The binder covered a patch of a CMP/dCMP-type deaminase domain-containing protein from Paenibacillus, where the target's first helix lies beside a strand and its adjoining loop. The helix offered lysines and phenylalanines, and the strand an arginine followed by small and branched hydrophobic residues. All structures and binding effects described here were predicted by computation, and none was measured.

Target sequence: MSRHKKFIAFCLKKARKNRIDNYRLAATIIKGGRVIAVGVNSNKAGCLIDPLYENKGVHAELDALCKLSEKQIKGSIMYVAGWSKANNMITSKPCPKCQEYMKKFDLKAVYYSMPNGEYEELTI

Starting binder, 63 residues in three helices: SKEEIFDAALERQAAIVLAVFRARKADPNKSEEREALYERLLDRADEVFDESVEKYGLEEFLQ

Modelled complex:
Amino acid sequence: MSRHKKFIAFCLKKARKNRIDNYRLAATIIKGGRVIAVGVNSNKAGCLIDPLYENKGVHAELDALCKLSEKQIKGSIMYVAGWSKANNMITSKPCPKCQEYMKKFDLKAVYYSMPNGEYEELTI
Amino acid sequence: SKEEIFDAALERQAAIVLAVFRARKADPNKSEEREALYERLLDRADEVFDESVEKYGLEEFLQ
């Protein structure tokens, strides 16, 4: 089956382990078929990492991307996945601020989870 | 199965990546020598994953 479905399932597992009392999201960055970073959402102030996230927590995408240089990220694929507080799969489409933030990284593609366990590609 | 072996290899590689980033963030005594150690650990995680892919013929899952 598609490698994207496999990496979405991997990302769902990482999101599930997040201890936040809220939506639990993870972002996994893949390059050369292997994980180069994982990020999870938290209630820490996102603006401390990047001013674009004024009045926002740390999004999973921000957490993953800020761990790497632009050169390391270039040509990689990012997967985003998440669970509601009630442990249901959710549509994990990156928010507009995350879409703006990621433009500088030259990602090859971004995929996000859907409630049915499938995925969609983010159109940027 | 090959899929289960691949999933285990990926989980091991990811766990090392996560552990290194957590250790680097918490390191009170950062130095050039410590940063080089973290980079070597990340490189080794990639090597172990690549060895597993080759040993068990897992290339179909990298497509």

The binder's first helix ran along this patch, with its second and third helices meeting the target around G33, R34 and K6. Each variant was made from the working design, the best one found up to that point, and compared with it.

The first variant changed E to Q at position 11, in the binder's first helix. E11 had rested against target F10 and formed a salt bridge with target K14. The predicted strength of binding shrank, and the mutation was dropped. No reliable placement emerged for the variant. Glutamine has nearly the shape of glutamate but no charge, so the lost attraction to K14 was the likely cause.

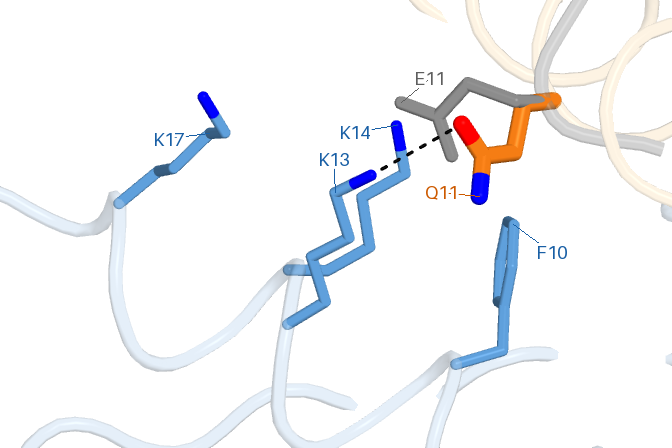
E to Q at position 11 with target F10, K13, K14 and K17, where the old side chain is gray, the new one orange and the target's residues blue. These views use one predicted model apiece and draw its polar contacts as dashes; the text goes by what most predictions agree on, which may be fewer bonds.

The next variant combined L to V at position 10, F to Y at position 49 and L to D at position 62. L10 had sat among target F7, F10 and V35, while F49 lay against target R34 and L62 against target G33. The set underperformed the working design in the prediction and was set aside. Its position on the target was uncertain. Shortening one nonpolar side chain and making two others more polar may have weakened the hydrophobic contacts, but no single mutation could be blamed.

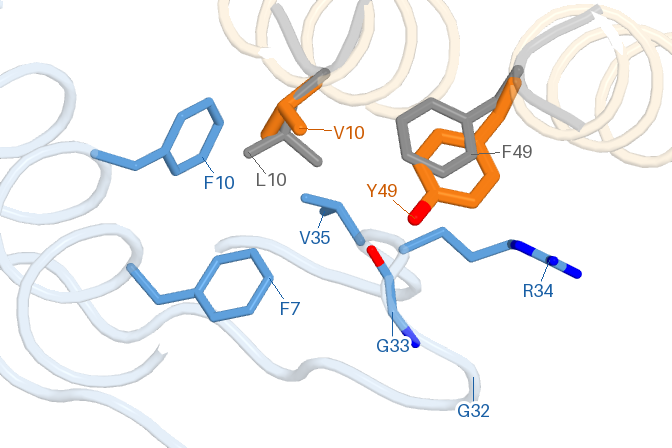
L to V at position 10 and F to Y at position 49, overlaid on the earlier design's pose, with target F7, F10, G33, R34 and V35.

Another variant changed E to D at position 3, where the glutamate had both leaned on target K6 and paired with its charge. Predicted recognition of the target was far better, and this became the working design. D3 kept the salt bridge, though not the close packing. A shorter, less flexible acid may pay less to hold that pairing, but the contacts alone did not explain so large a gain.

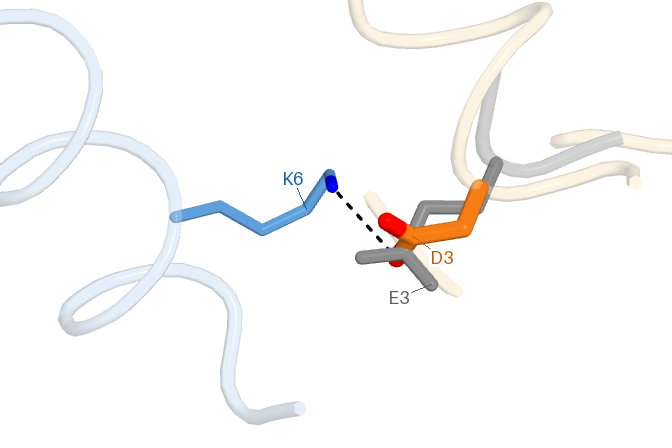
E to D at position 3 beside target K6.

Next came A to G at position 14, K to R at position 25 and D to N at position 46. A14 had touched target F10 and V35, K25 had been near the like-charged target K44, and D46 had lain against target R34 in a salt bridge. Binding-wise, the variant was predicted to be severely impaired, and it was discarded. It could not be placed with confidence. It gave up a methyl group and a negative charge together, and the cause of the loss remained unresolved.

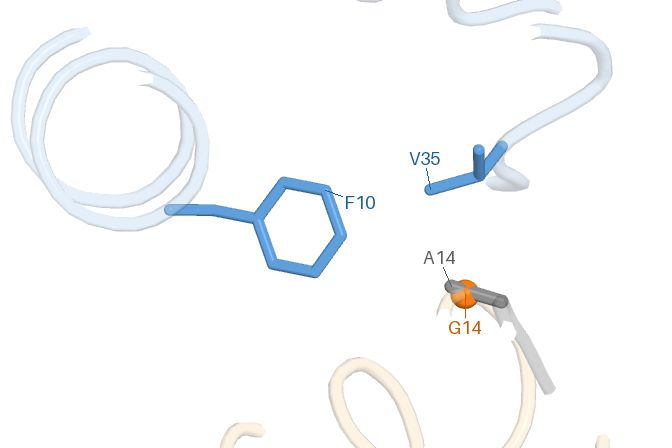
A to G at position 14 with target F10 and V35.

D to N at position 46 was then combined with L to I at position 18 and S to T at position 52. L18 had touched target V38, D46 had paired with target R34, and S52 had made no lasting contact. Following these mutations, the complex showed improved predicted binding, and all three entered the working design. I18 reached target K14 as well as V38, N46 stayed against R34 without the salt bridge, and T52 remained out of contact. Elsewhere, binder L10 lost touch with target V35, and binder F21 with target A37. The broader contact of I18 was a plausible source of the gain, though this variant did not isolate it.

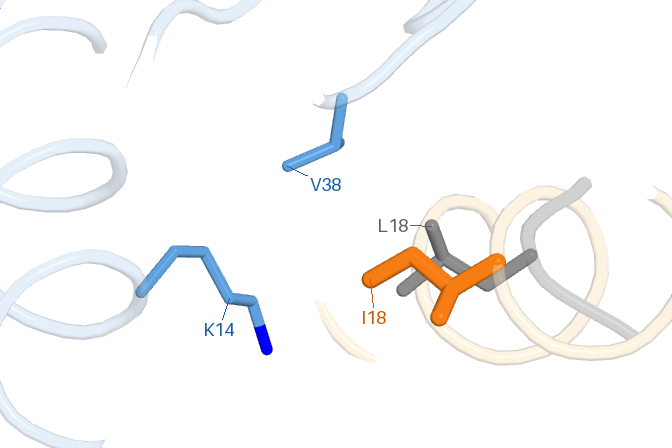
L to I at position 18 with target K14 and V38.

The following variant changed F to G at position 6, F to I at position 49 and F to K at position 61. Binder F6 and F61 had both lain against target K6, and F49 against target R34. Given these mutations, it was expected to fall far short of the working design, and it was not kept. No dependable binding arrangement was found. Aromatic rings make good partners for the long side chains of lysine and arginine, and removing three probably cost both interface surface and packing between the binder's helices.

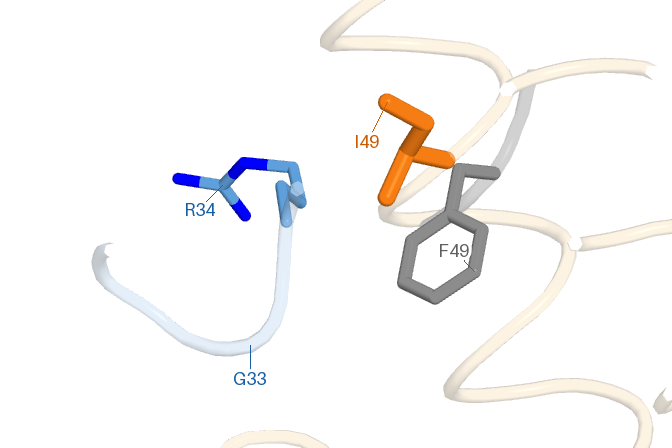
F to I at position 49, overlaid on the earlier design's pose, with target G33 and R34.

D to V at position 3 was tried with F to P at position 21. D3 had held the salt bridge to target K6, and F21 had rested on target K67. Predicted binding strength fell steeply, and the working design stayed as it was. The variant had no well-defined position on the target. Valine cannot pair with a charge, and proline breaks the backbone hydrogen bonding of a helix, so either could have been responsible.

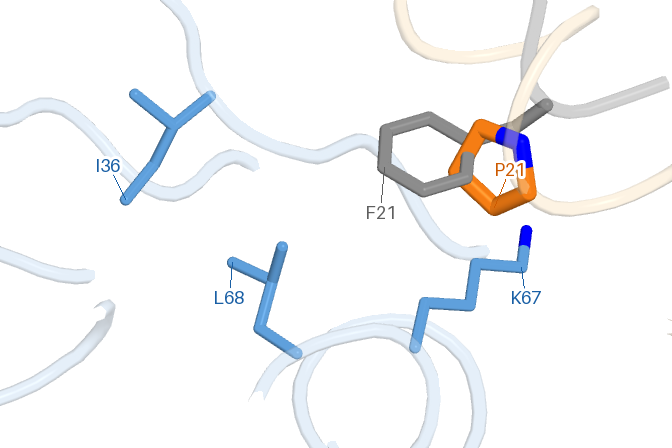
F to P at position 21 with target I36, K67 and L68.

A single mutation, I to L at position 18, restored the starting residue where isoleucine had been touching target K14 and V38. It ranked below the working design in predicted binding, so I18 was retained. Leucine kept V38 but lost K14. The two side chains are isomers, which suggested that branching close to the backbone suited this spot and had contributed to the earlier gain.

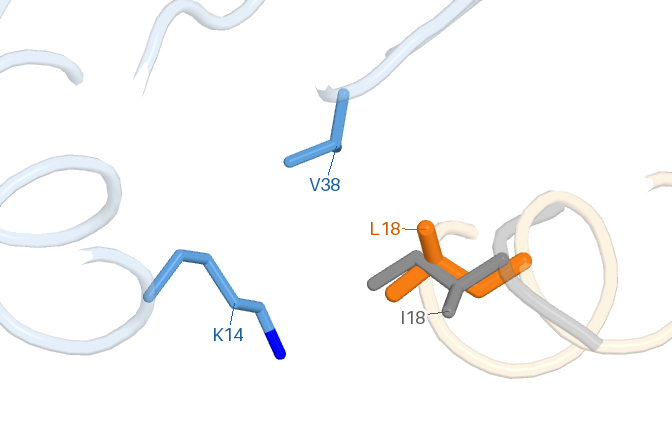
I to L at position 18 with target K14 and V38.

The next mutation was Q to E at position 13. Q13 had lain against target V35 and hydrogen-bonded to its backbone. Predicted recognition was far poorer than in the working design, and glutamine stayed. E13 still touched V35, but the hydrogen bond was gone. A glutamine amide can donate to a backbone carbonyl, whereas a charged glutamate cannot. That probably explained why an added negative charge failed to help even on this basic surface.

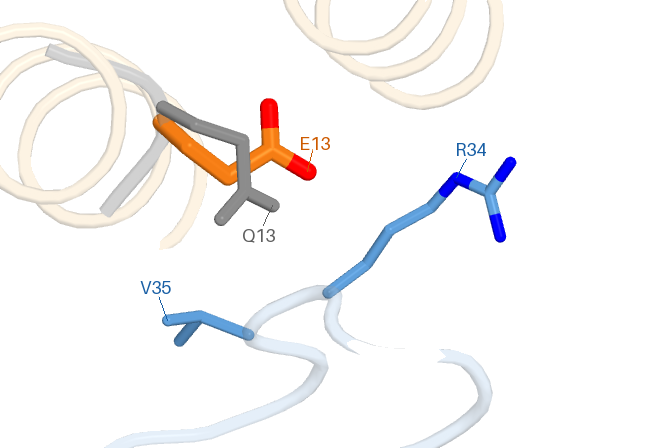
Q to E at position 13 with target R34 and V35.

V to Y at position 17 replaced a small side chain that had touched target V35. Binding-wise, the prediction was about unchanged, and V17 was kept. The tyrosine lay against target I36 instead, while binder L10 regained target V35 and binder F21 regained target A37. The position evidently had room for a ring, with one set of nonpolar contacts apparently traded for another of similar worth.

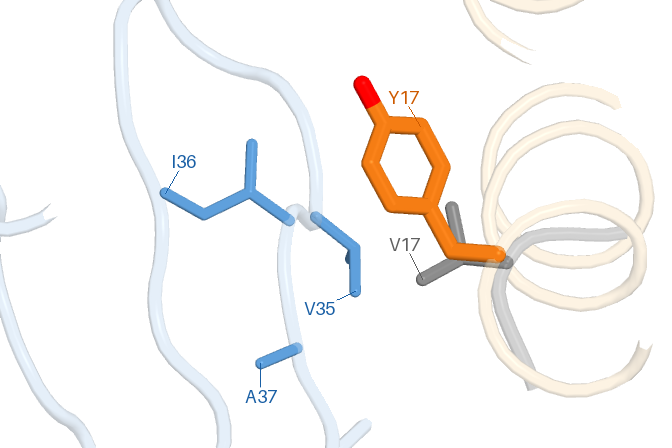
V to Y at position 17 with target V35, I36 and A37.

One variant joined Q to H at position 13, A to I at position 14 and N to Q at position 46. Q13 had bonded to the backbone of target V35, A14 had fitted against target F10 and V35, and N46 had touched target R34. Following these mutations, the modelled complex showed greatly impaired binding, and none was adopted. The binder's placement was unreliable. Histidine may have missed the backbone bond, and isoleucine may have crowded the space held by alanine, but the effects could not be separated.

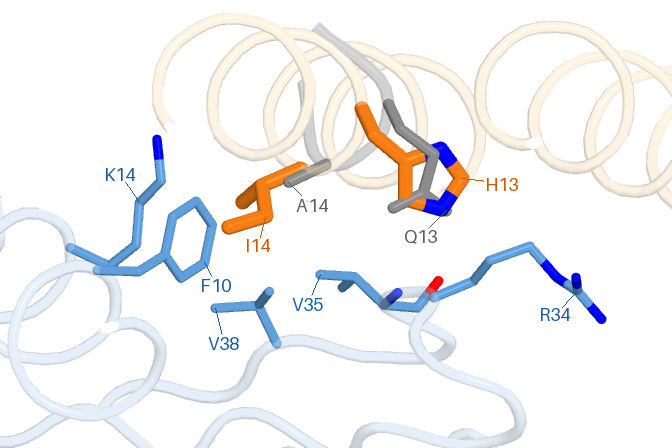
A to I at position 14 and Q to H at position 13, overlaid on the earlier design's pose, with target F10, K14, R34, V35 and V38.

Another combined D to L at position 3, A to V at position 14 and N to R at position 46. The old residues had met target K6, target F10 and V35, and target R34, respectively. The variant was expected to fall well short of the working design and was discarded. Its contacts could not be read with confidence. It removed the acid beside K6, added bulk at a close approach and put a positive charge near R34, any of which could have hurt.

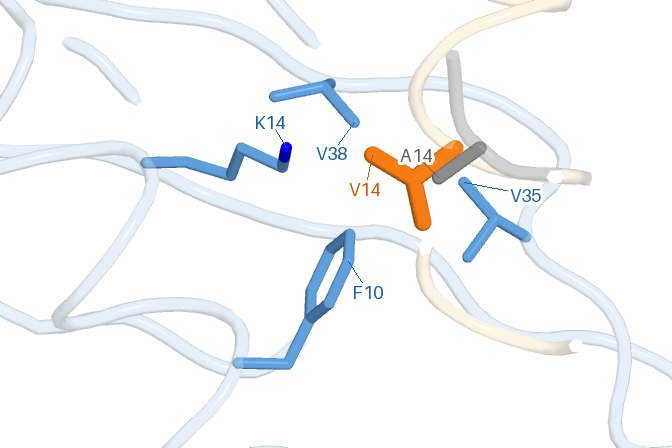
A to V at position 14, overlaid on the earlier design's pose, with target F10, K14, V35 and V38.

D to E at position 3 was paired with A to F at position 14. D3 had been bridging to target K6, and A14 touching target F10 and V35. The predicted strength of binding shrank sharply, so both were dropped. No convincing arrangement on the target emerged. The return to glutamate undid a large earlier gain and might have accounted for the loss by itself, although a ring at position 14 probably also lacked room.

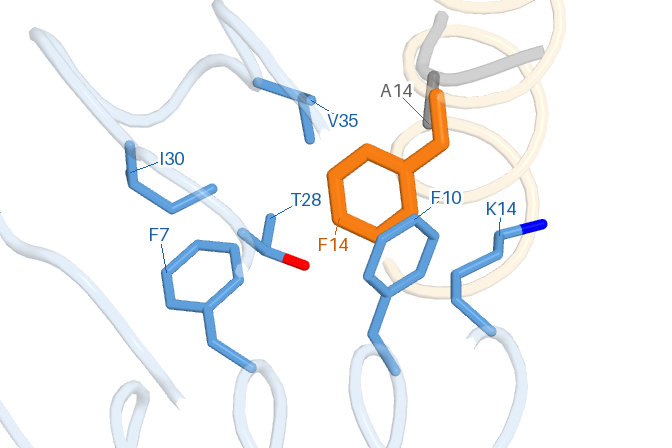
A to F at position 14, overlaid on the earlier design's pose, with target F7, F10, K14 and V35.

The next variant changed F to I at position 6 and I to Q at position 18. F6 had lain against target K6, and I18 against target K14 and V38. The pair underperformed the working design in predicted binding and was not kept. I6 still touched K6, Q18 touched V38 and hydrogen-bonded to K14, and binder E11 gained a salt bridge with target K17. The new polar contacts apparently did not repay the loss of nonpolar surface at one or both positions.

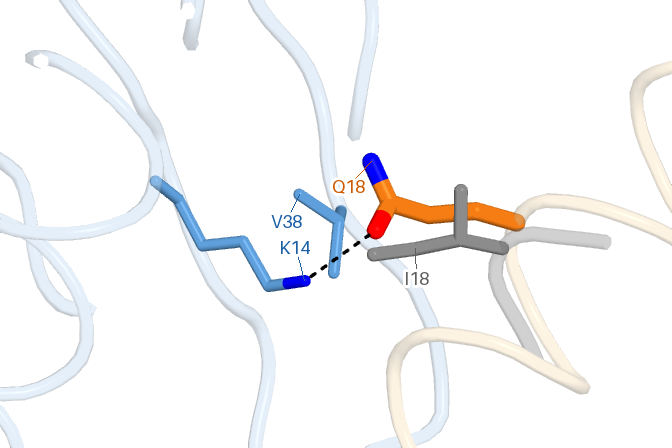
I to Q at position 18 with target K14 and V38.

A to G at position 14 was then tried with L to I at position 62, in the binder's third helix. A14 had touched target F10 and V35, and L62 target G33. Predicted recognition improved over the working design, and both mutations were carried forward. G14 only grazed F10 and V35, I62 stayed against G33, and binder E11 lost contact with target F10. These contacts did not explain the gain. Glycine may have eased a tight fit, or isoleucine may have suited the loop better. Glycine at position 14 had also appeared in a much poorer variant, so its effect seemed to depend on the accompanying mutations.

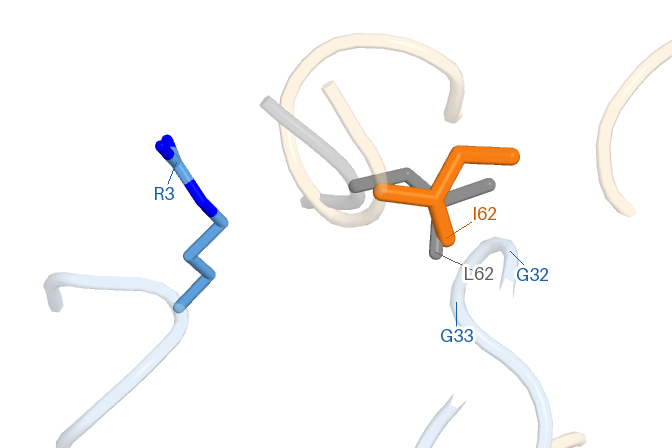
L to I at position 62 with target R3, G32 and G33.

K to R at position 25 came with Y to F at position 38. K25 had been near target K44, while Y38 had no persistent contact with the target. Binding-wise, the variant was predicted to be essentially unchanged, and it was not adopted. R25 left the same positive charge near K44, F38 stayed out of contact, and binder V17 picked up target I36. Both mutations largely preserved the existing chemistry, which probably explained the tie.

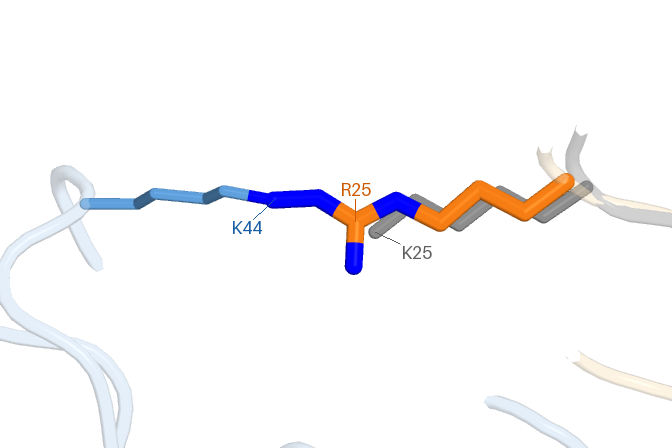
K to R at position 25 beside target K44.

N to R at position 46 was next made on its own, where asparagine had rested against target R34. Following this mutation, the complex showed much weaker predicted binding, and N46 stayed. The variant could not be reliably positioned. Repulsion between the two arginines, perhaps with crowding, was the likely reason, since the short aspartate and asparagine had both been accommodated here.

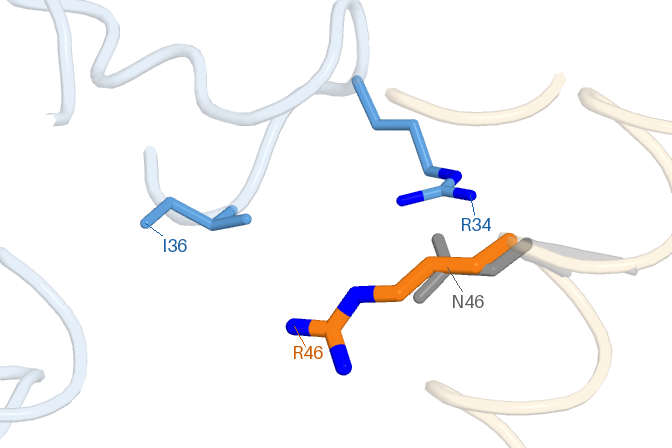
N to R at position 46, overlaid on the earlier design's pose, with target R34 and I36.

E to P at position 32 altered a residue in the binder's second helix that had made no regular contact with the target. The variant was expected to roughly equal the working design, which was retained. P32 was also clear of the target. Proline is often tolerated near the start of a helix, and this may be why it made little difference.

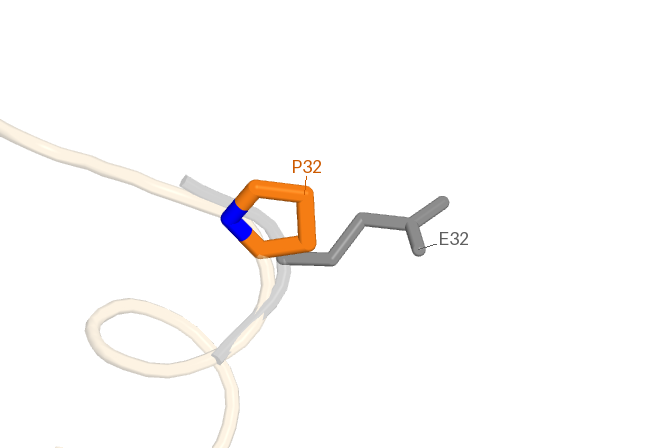
E to P at position 32, with no target residue near enough to be drawn.

A further variant combined Q to K at position 13, I to L at position 18 and E to W at position 60. Q13 had touched target R34 and V35 and bonded to the V35 backbone, I18 had touched target K14 and V38, and E60 had no stable contact. Predicted binding strength dropped greatly, and the variant was set aside. Its placement was uncertain. Leucine at position 18 had already been unfavorable alone, and lysine probably added to the loss by replacing the amide with a positive charge beside R34. The tryptophan's part was unknown.

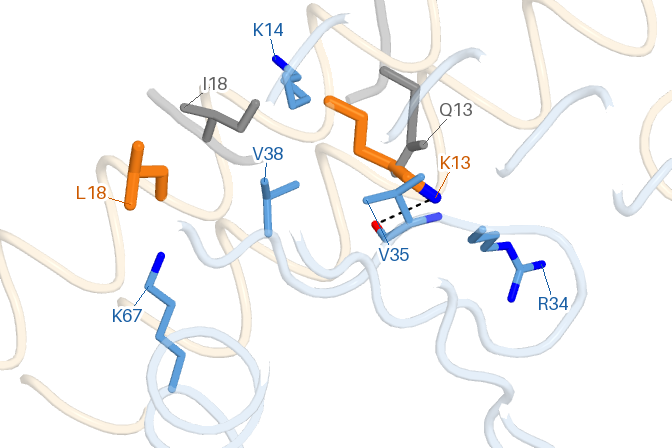
Q to K at position 13 and I to L at position 18, with target K14, R34, V35, V38 and K67.

The best design overall carried E to D at position 3, A to G at position 14, L to I at position 18, D to N at position 46, S to T at position 52 and L to I at position 62. It was predicted to bind far better than the starting binder, with a confidently modelled interface.

Final sequence: SKDEIFDAALERQGAIVIAVFRARKADPNKSEEREALYERLLDRANEVFDETVEKYGLEEFIQ

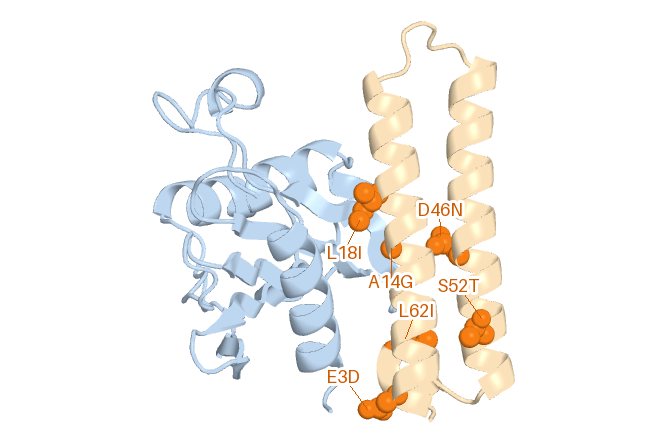
The whole final complex, with the target pale blue, the binder pale orange and the side chains that differ from the start as orange spheres.

The predictions favored acids facing the lysines of the target helix: a short aspartate at binder position 3 for K6, and glutamate at position 11 for K14. They also favored glutamine at position 13 to bond with the target's V35 backbone, and isoleucine over leucine at position 18 to span target K14 and V38. Each of these preferences was supported by a single mutation. Binder D7 and D50 added salt bridges to target K6 and R34 but were never varied.

With less certainty, because the mutations came in groups, the predictions favored a very small residue at position 14, leucine at position 10 against target F7 and F10, and a branched nonpolar side chain at position 62 against target G33. The same held for phenylalanines at positions 6, 21, 49 and 61, against target K6, K67 and R34. Position 46 suited a short polar residue, while positions 17, 25, 32 and 38 tolerated the substitutions tried. The clearest things to avoid in the predictions were arginine at position 46, glutamate at position 13 and loss of the charge at position 11, followed by bulk at position 14 and proline within the first helix.